# Designing a minibinder for restriction endonuclease subunit S

The target is a bacterial restriction endonuclease subunit S, possibly a single domain of it.

Target sequence: MGGCTSHTLGVENWKPFRLNELFDIKYGINMELNSCVETDLDDPEGINFVARTESNNGISERVKKVEGKTPQPAGLITCAGGGSVLSTFLQEEPFYSGRDLYLLIPLQPMSKLAKLFCITVIKGNKYRYSYGRQANITLPYLELMLPATESGCPNFNFMEDYMKSLPYGDRIS

Starting binder: MRRVRARDAERALERQGQRRLSSQVLPSADGDYVLFNKSRRDGDFAVTAEFLVDAATARVVAYQEALLPLR

Backbone model:
Amino acid sequence: MGGCTSHTLGVENWKPFRLNELFDIKYGINMELNSCVETDLDDPEGINFVARTESNNGISERVKKVEGKTPQPAGLITCAGGGSVLSTFLQEEPFYSGRDLYLLIPLQPMSKLAKLFCITVIKGNKYRYSYGRQANITLPYLELMLPATESGCPNFNFMEDYMKSLPYGDRIS
Amino acid sequence: MRRVRARDAERALERQGQRRLSSQVLPSADGDYVLFNKSRRDGDFAVTAEFLVDAATARVVAYQEALLPLR
């Protein structure tokens, strides 16, 4: 099961795209966890608090709803500009977020599987931020190598089809 | 509503020698999964590995590797 020949990804038609060609990039709500009331993992009214970490969708805690603060909607991608830089996740539930966290909002329709493809590619670029470098200023200009159409646009259909072809594709759709 | 606990799955992979993992919890109709990811640079490519783990059992149910061009 290890060779991945049946899952070999053809890269001949890949082109560089800046992150800001794919997403509208917005700074997250920038709340302080210490100002929130933490709650149990299983609290059905709890709200995910997304931080700059690399595990568990970046979710560091669940918190009670904060009056006057509307949670950011489900379906967005979060990307860390500090801390564990370029830790990037699809948020499947509404969320609050802390410092140095950015929202990646697709400029064109993008399926869940295409989003996950992009997330994997973004994470592959984490090496660029070794030695404490932060991505707050440079994030919009990060170049991602992605599959392209003959017209030179990002090939989101290819990304989705590739993800569907993986051994776990049916489980994550 | 039951919440997925990525930490148990993460500890299981660490006992198998996997380090520096990024994790993405992915709900599905037949249960919850955690997609673990790690990568390293090899010249002009990122060598990536992804593990899909059943959150309830901590078992790896799928695995794939890819070479992603960096330029």

All structures and binding effects here are computed predictions, untested by experiment.

## Trial 1

Problem: The template, meaning the best binder so far, is the starting design. What does S39D/E50L/L68I do in its strands 2, 3 and 4?

Solution: It is predicted to weaken binding. L50 packs against target L166 but cannot make E50's hydrogen bonds to target T120 and Y168. D39 brings a negative charge near target E54, a likely repulsion. I68 gains target W14 and F117 but loses V121.

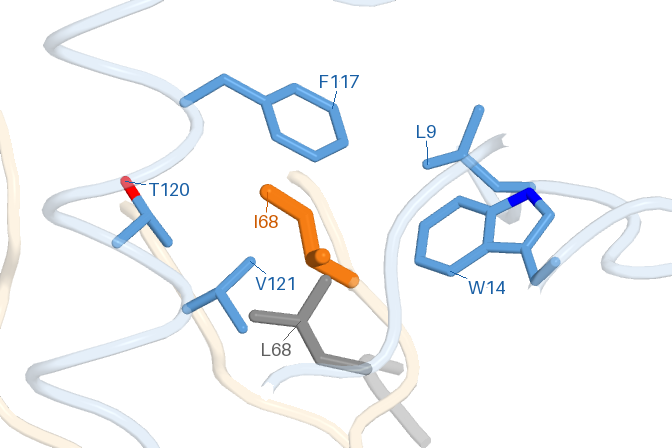
L68I near target W14, F117, T120 and V121, with the old side chain gray, the new one orange and the target blue. The close-ups each come from a single predicted structure, whose polar contacts are dashed; the description keeps to bonds found in a majority of the models.

## Trial 2

Problem: What follows from A6R/P69L, in helix 1 and strand 4?

Solution: Predicted binding weakens greatly. R6 hydrogen-bonds to target N56, which alanine only packed against, and L69 keeps proline's partners, target V11, W14 and M145. Binder S22 loses hydrogen bonds, but the contacts do not clearly explain so large a drop.

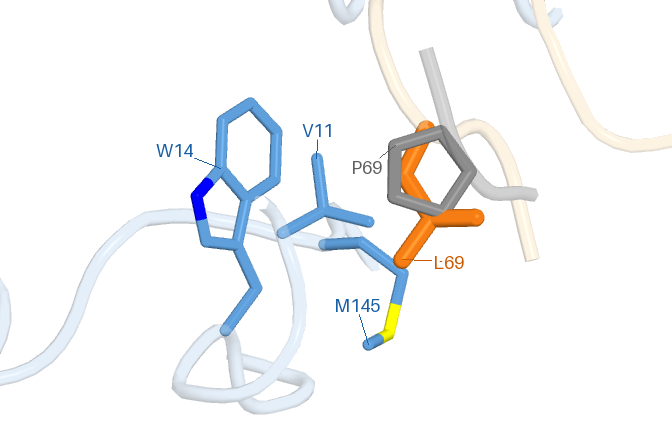
P69L beside target V11, W14 and M145.

## Trial 3

Problem: How does S23V/L70F, in strand 1 and the tail, fare?

Solution: The pair is predicted to weaken binding sharply. S23 pairs its backbone with target E54 and N57, whereas V23 only grazes the target, perhaps because its branched side chain crowds that pairing. F70 still packs against target Y127 but loses the backbone hydrogen bond to R128.

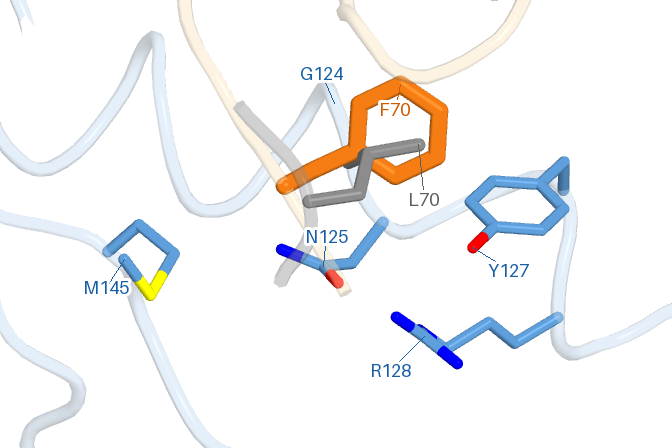
L70F near target Y127 and R128.

## Trial 4

Problem: What happens with R3L/P69E, in the opening loop and strand 4?

Solution: Binding is predicted to be far weaker, and no reliable pose emerges. Leucine cannot keep R3's salt bridge to target E93, and glutamate puts a charge where P69 met the nonpolar target V11, W14 and M145. Either could be responsible.

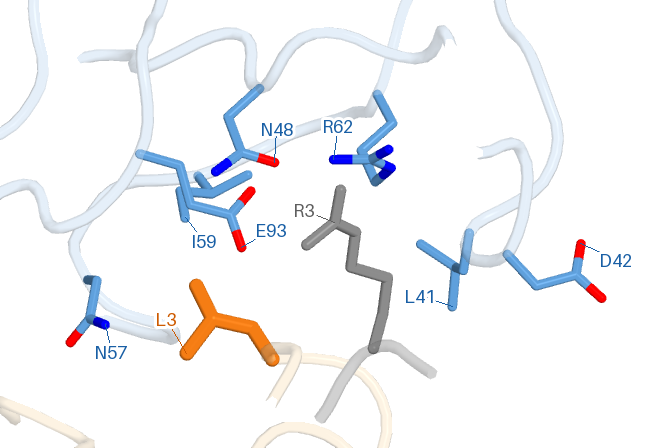
R3L near target L41, R62 and E93.

## Trial 5

Problem: What does Q18Y/S28T/L68F do in a loop and strands 1 and 4?

Solution: It is predicted to strengthen binding and becomes the template. F68 keeps leucine's contacts with target T120 and V121 and adds W14, F117 and Y162. Position 18 still has no consistent contact, and 28 still only brushes target R171. The larger ring filling an aromatic pocket is the likeliest cause, though it was not tried alone.

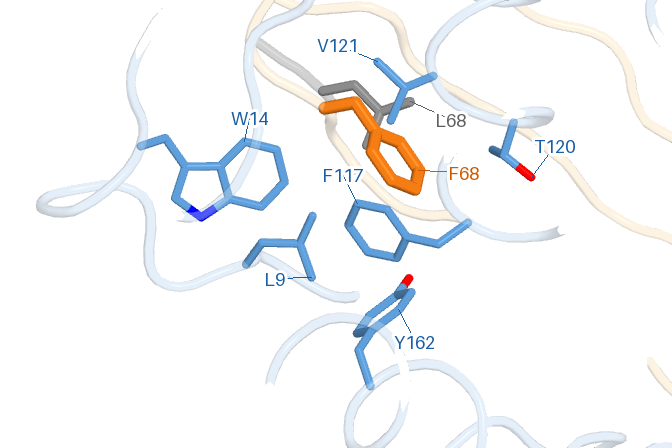
L68F among target W14, F117, T120, V121 and Y162.

## Trial 6

Problem: How does A6S/S23E, in helix 1 and strand 1, compare?

Solution: Weaker binding is predicted. S6 largely gives up alanine's packing against target N56. E23 still hydrogen-bonds to the backbone of target N56 and N57, but its own backbone no longer pairs with E54 and N57, suggesting little room for a long side chain.

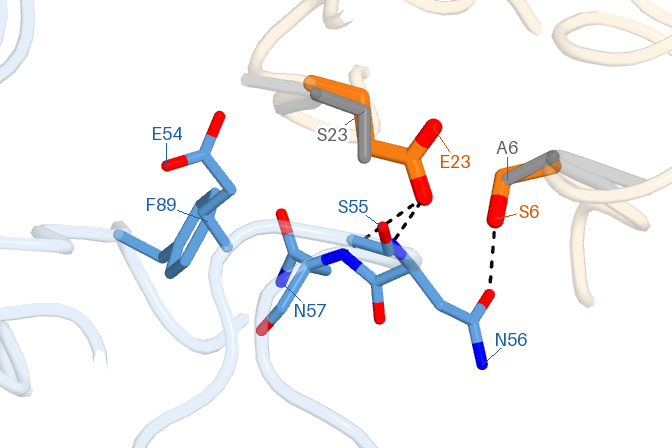
S23E and A6S near target E54, S55, N56 and N57.

## Trial 7

Problem: What comes of L21K/Y63E/L70I, in a loop, strand 4 and the tail?

Solution: These swaps are predicted to weaken binding. K21 packs more closely against target E54, E63 pairs its backbone with target G3 and T5, and I70 preserves leucine's contacts. Against these gains, binder S22 and E50 lose packing with target K123 and Y168, respectively, which may account for the decline.

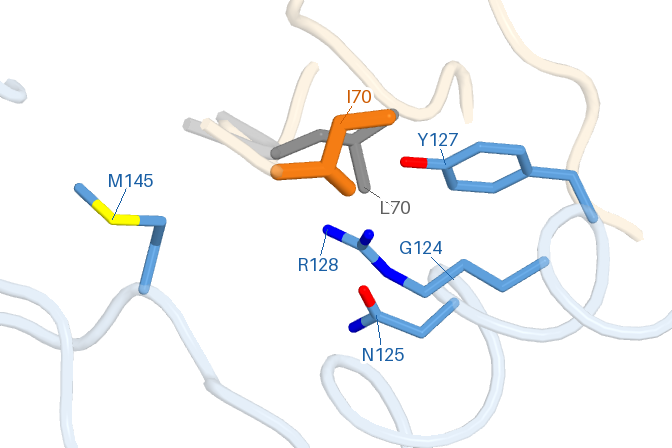
L70I near target Y127 and R128.

## Trial 8

Problem: What is the effect of Y33S/R41A/E65D, in strands 2 and 4?

Solution: Predicted binding falls steeply, and the binder's placement becomes uncertain. Alanine is too short to replace R41 against target Y127. Y33 only skimmed target R171, and E65 had no lasting contact, so effects on the binder's own fold are also possible.

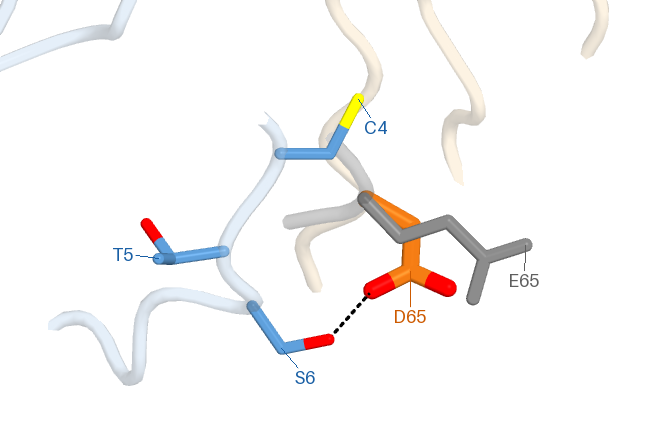
E65D near target C4, T5 and S6.

## Trial 9

Problem: How does R20H/N37D/Y63V, in a loop and strands 2 and 4, fare?

Solution: It is predicted to weaken binding substantially. D37 gains a salt bridge to target K123, H20 packs against target E54, and V63 remains peripheral. However, binder R3 loses its salt bridge to target E93, and binder S23 and Q24 lose hydrogen bonds. A new charge pair may not repay losses elsewhere.

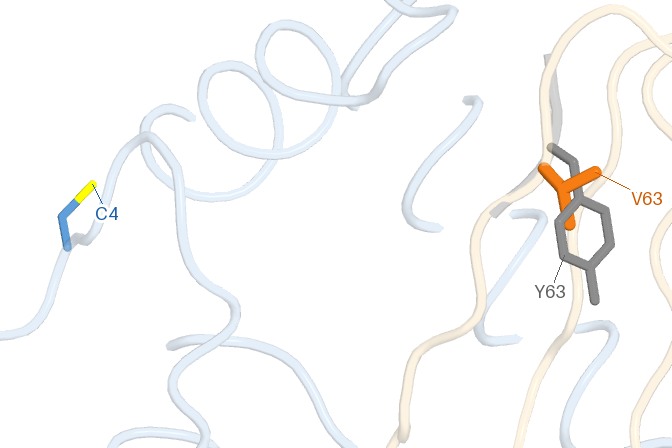
Y63V near target C4.

## Trial 10

Problem: What happens with S23A/N37Q, in strands 1 and 2?

Solution: Stronger binding is predicted, making this the new template. A23 gives up serine's hydrogen bonds to the target backbone at N56 and N57, but keeps the backbone pairing with E54 and N57 and packs against S55. Q37, longer than asparagine, hydrogen-bonds to target T120 and K123, previously almost out of reach. Either swap may contribute.

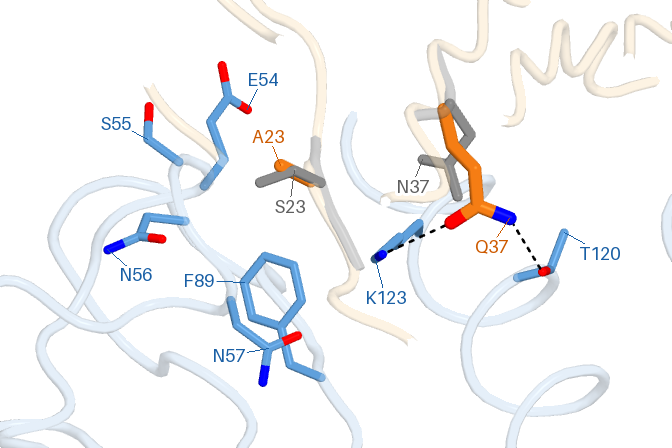
S23A and N37Q with target E54, S55, N57, T120 and K123.

## Trial 11

Problem: What does A6H/L35V/L67R do in helix 1 and strands 2 and 4?

Solution: The set is predicted to weaken binding. H6 loses alanine's contact with target N56, V35 still meets target Y168, and R67 stays marginal. The binder shifts and its S22 lets go of target K123, possibly because histidine fits poorly where alanine sat.

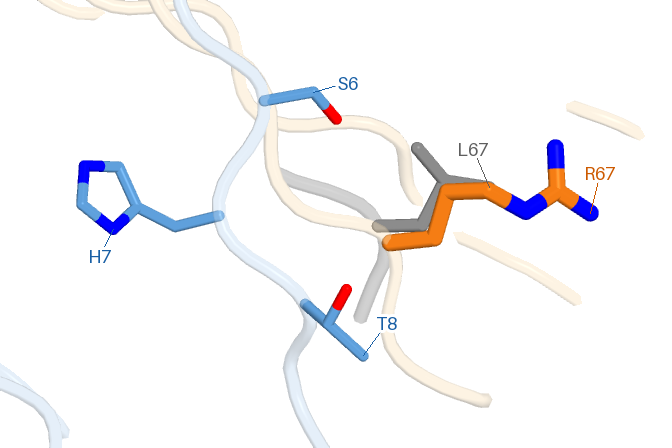
L67R near target S6, H7 and T8.

## Trial 12

Problem: What follows from R20E/L26I/A46P, in a loop and strands 1 and 3?

Solution: A large weakening of binding is predicted. I26 trades target L116 for I172, and E20 puts an acid near target E54, though contact is faint. P46 retreats from target G124 and, lacking a backbone NH, may disrupt the binder's sheet.

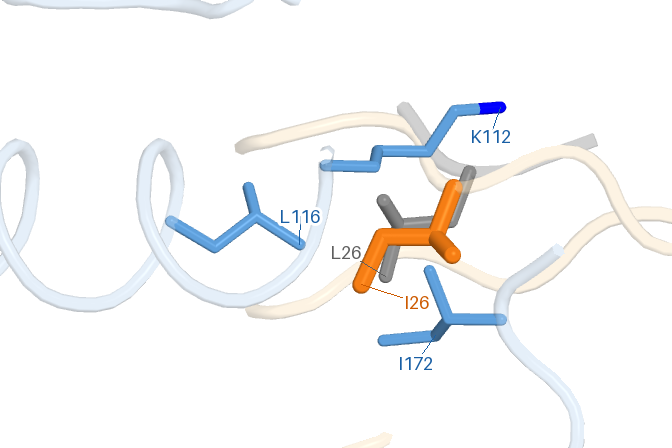
L26I near target L116 and I172.

## Trial 13

Problem: How does E10N/L52I, in helix 1 and strand 3, compare?

Solution: The change is predicted to weaken binding. The shorter N10 loses glutamate's hydrogen bond to target S55. I52 still packs against target Y168, but the packing around that ring rearranges, with binder L35 leaving and binder Y33 and V61 arriving.

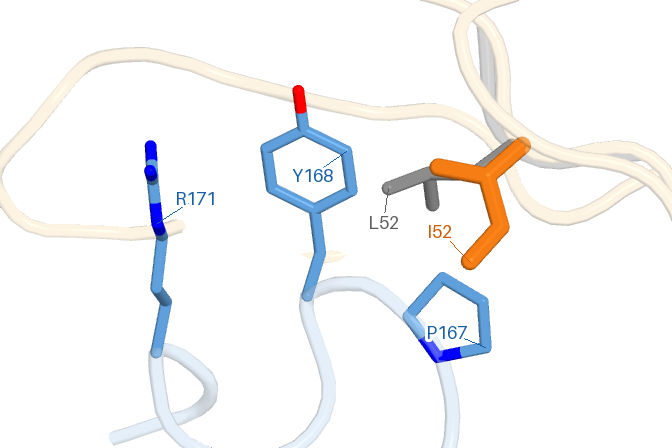
L52I near target P167, Y168 and R171.

## Trial 14

Problem: What comes of S22P/A23S/F68L, in strands 1 and 4?

Solution: Binding is predicted to weaken severely. The binder repositions, with P22 and S23 moving to the target's aromatic pocket and L68 leaving it. S23 and L68 both held their places in the starting design, which casts suspicion on proline, unable to make S22's hydrogen bond to target K123.

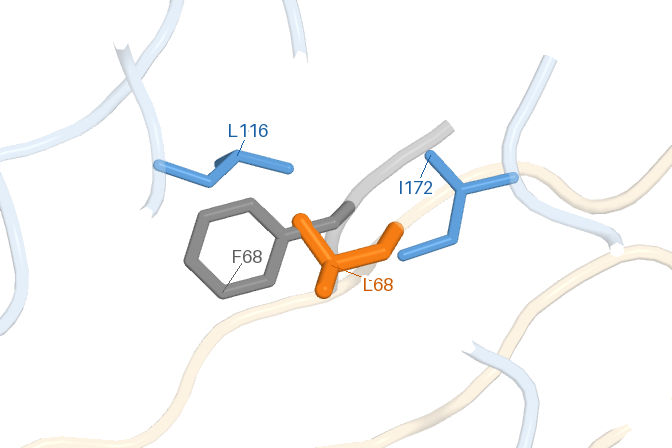
F68L near target L116 and I172, with the old binder laid onto the new pose.

## Trial 15

Problem: What is the effect of R5Y/V60A/Y63R, in two loops and strand 4?

Solution: Much weaker binding is predicted, with no dependable pose. In the template, R5 rests against target L41 and V60 against target M1, while Y63 lightly touches target C4 and P167. These modest contacts do not reveal which swap matters.

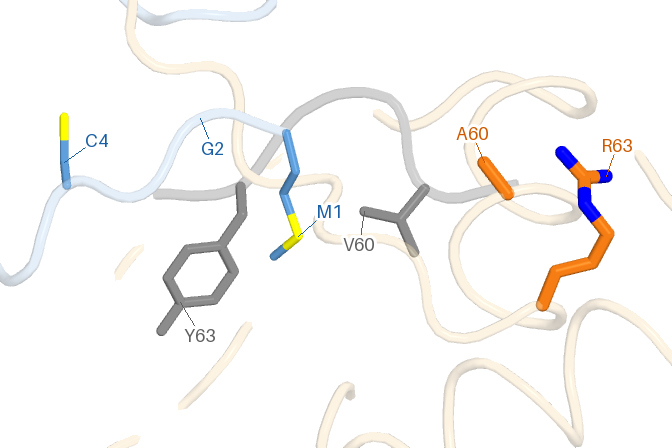
Y63R and V60A near target M1, G2 and C4, with the variant laid onto the earlier design's pose.

## Trial 16

Problem: What happens with R3E/Q24M/Q64F, in the opening loop and strands 1 and 4?

Solution: Together they are predicted to weaken binding. Reversing R3's charge removes its salt bridge to target E93. M24 keeps target F89 but loses glutamine's hydrogen bonds to N57 and L90. F64 adds packing against target Y168 but gives up the hydrogen bond to H7. The lost polar links probably outweigh the nonpolar gain.

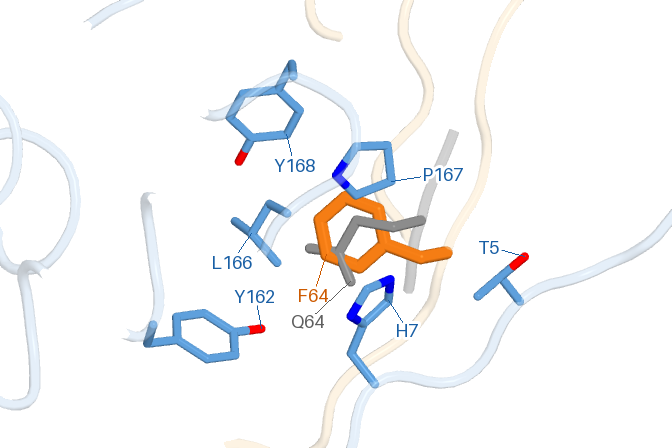
Q64F among target H7, L166, P167 and Y168.

## What this target wants

The best design comes from trial 10 and carries Q18Y/S23A/S28T/N37Q/L68F. It is predicted to bind far more strongly than the start, with a confidently modelled interface.

Final binder: MRRVRARDAERALERQGYRRLSAQVLPTADGDYVLFQKSRRDGDFAVTAEFLVDAATARVVAYQEALFPLR

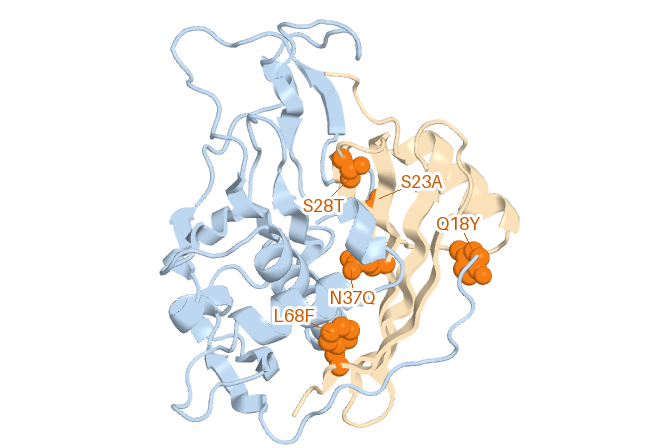
The final complex, with the target pale blue, the binder pale orange and side chains that differ from the start as orange spheres.

The predictions favor an aromatic ring at binder position 68, among target W14, F117 and Y162, with P69 against the neighboring nonpolar patch. Binder strand 1 does best with a small residue at 23, preserving backbone pairing with target E54 and N57, flanked by hydrogen-bonding S22 and Q24.

The favored design also has polar side chains long enough to reach their target partners: R3 to E93, E10 to S55, Q37 to T120 and K123, E50 to Y168 and Q64 to H7. It keeps a small A6 and leucines at binder positions 26, 35, 52 and 70.

The predictions argue against larger side chains at binder positions 6 and 23, new prolines in strands, acids near target E54, and trading polar links for nonpolar bulk. Since swaps were always made together, each preference is an inference.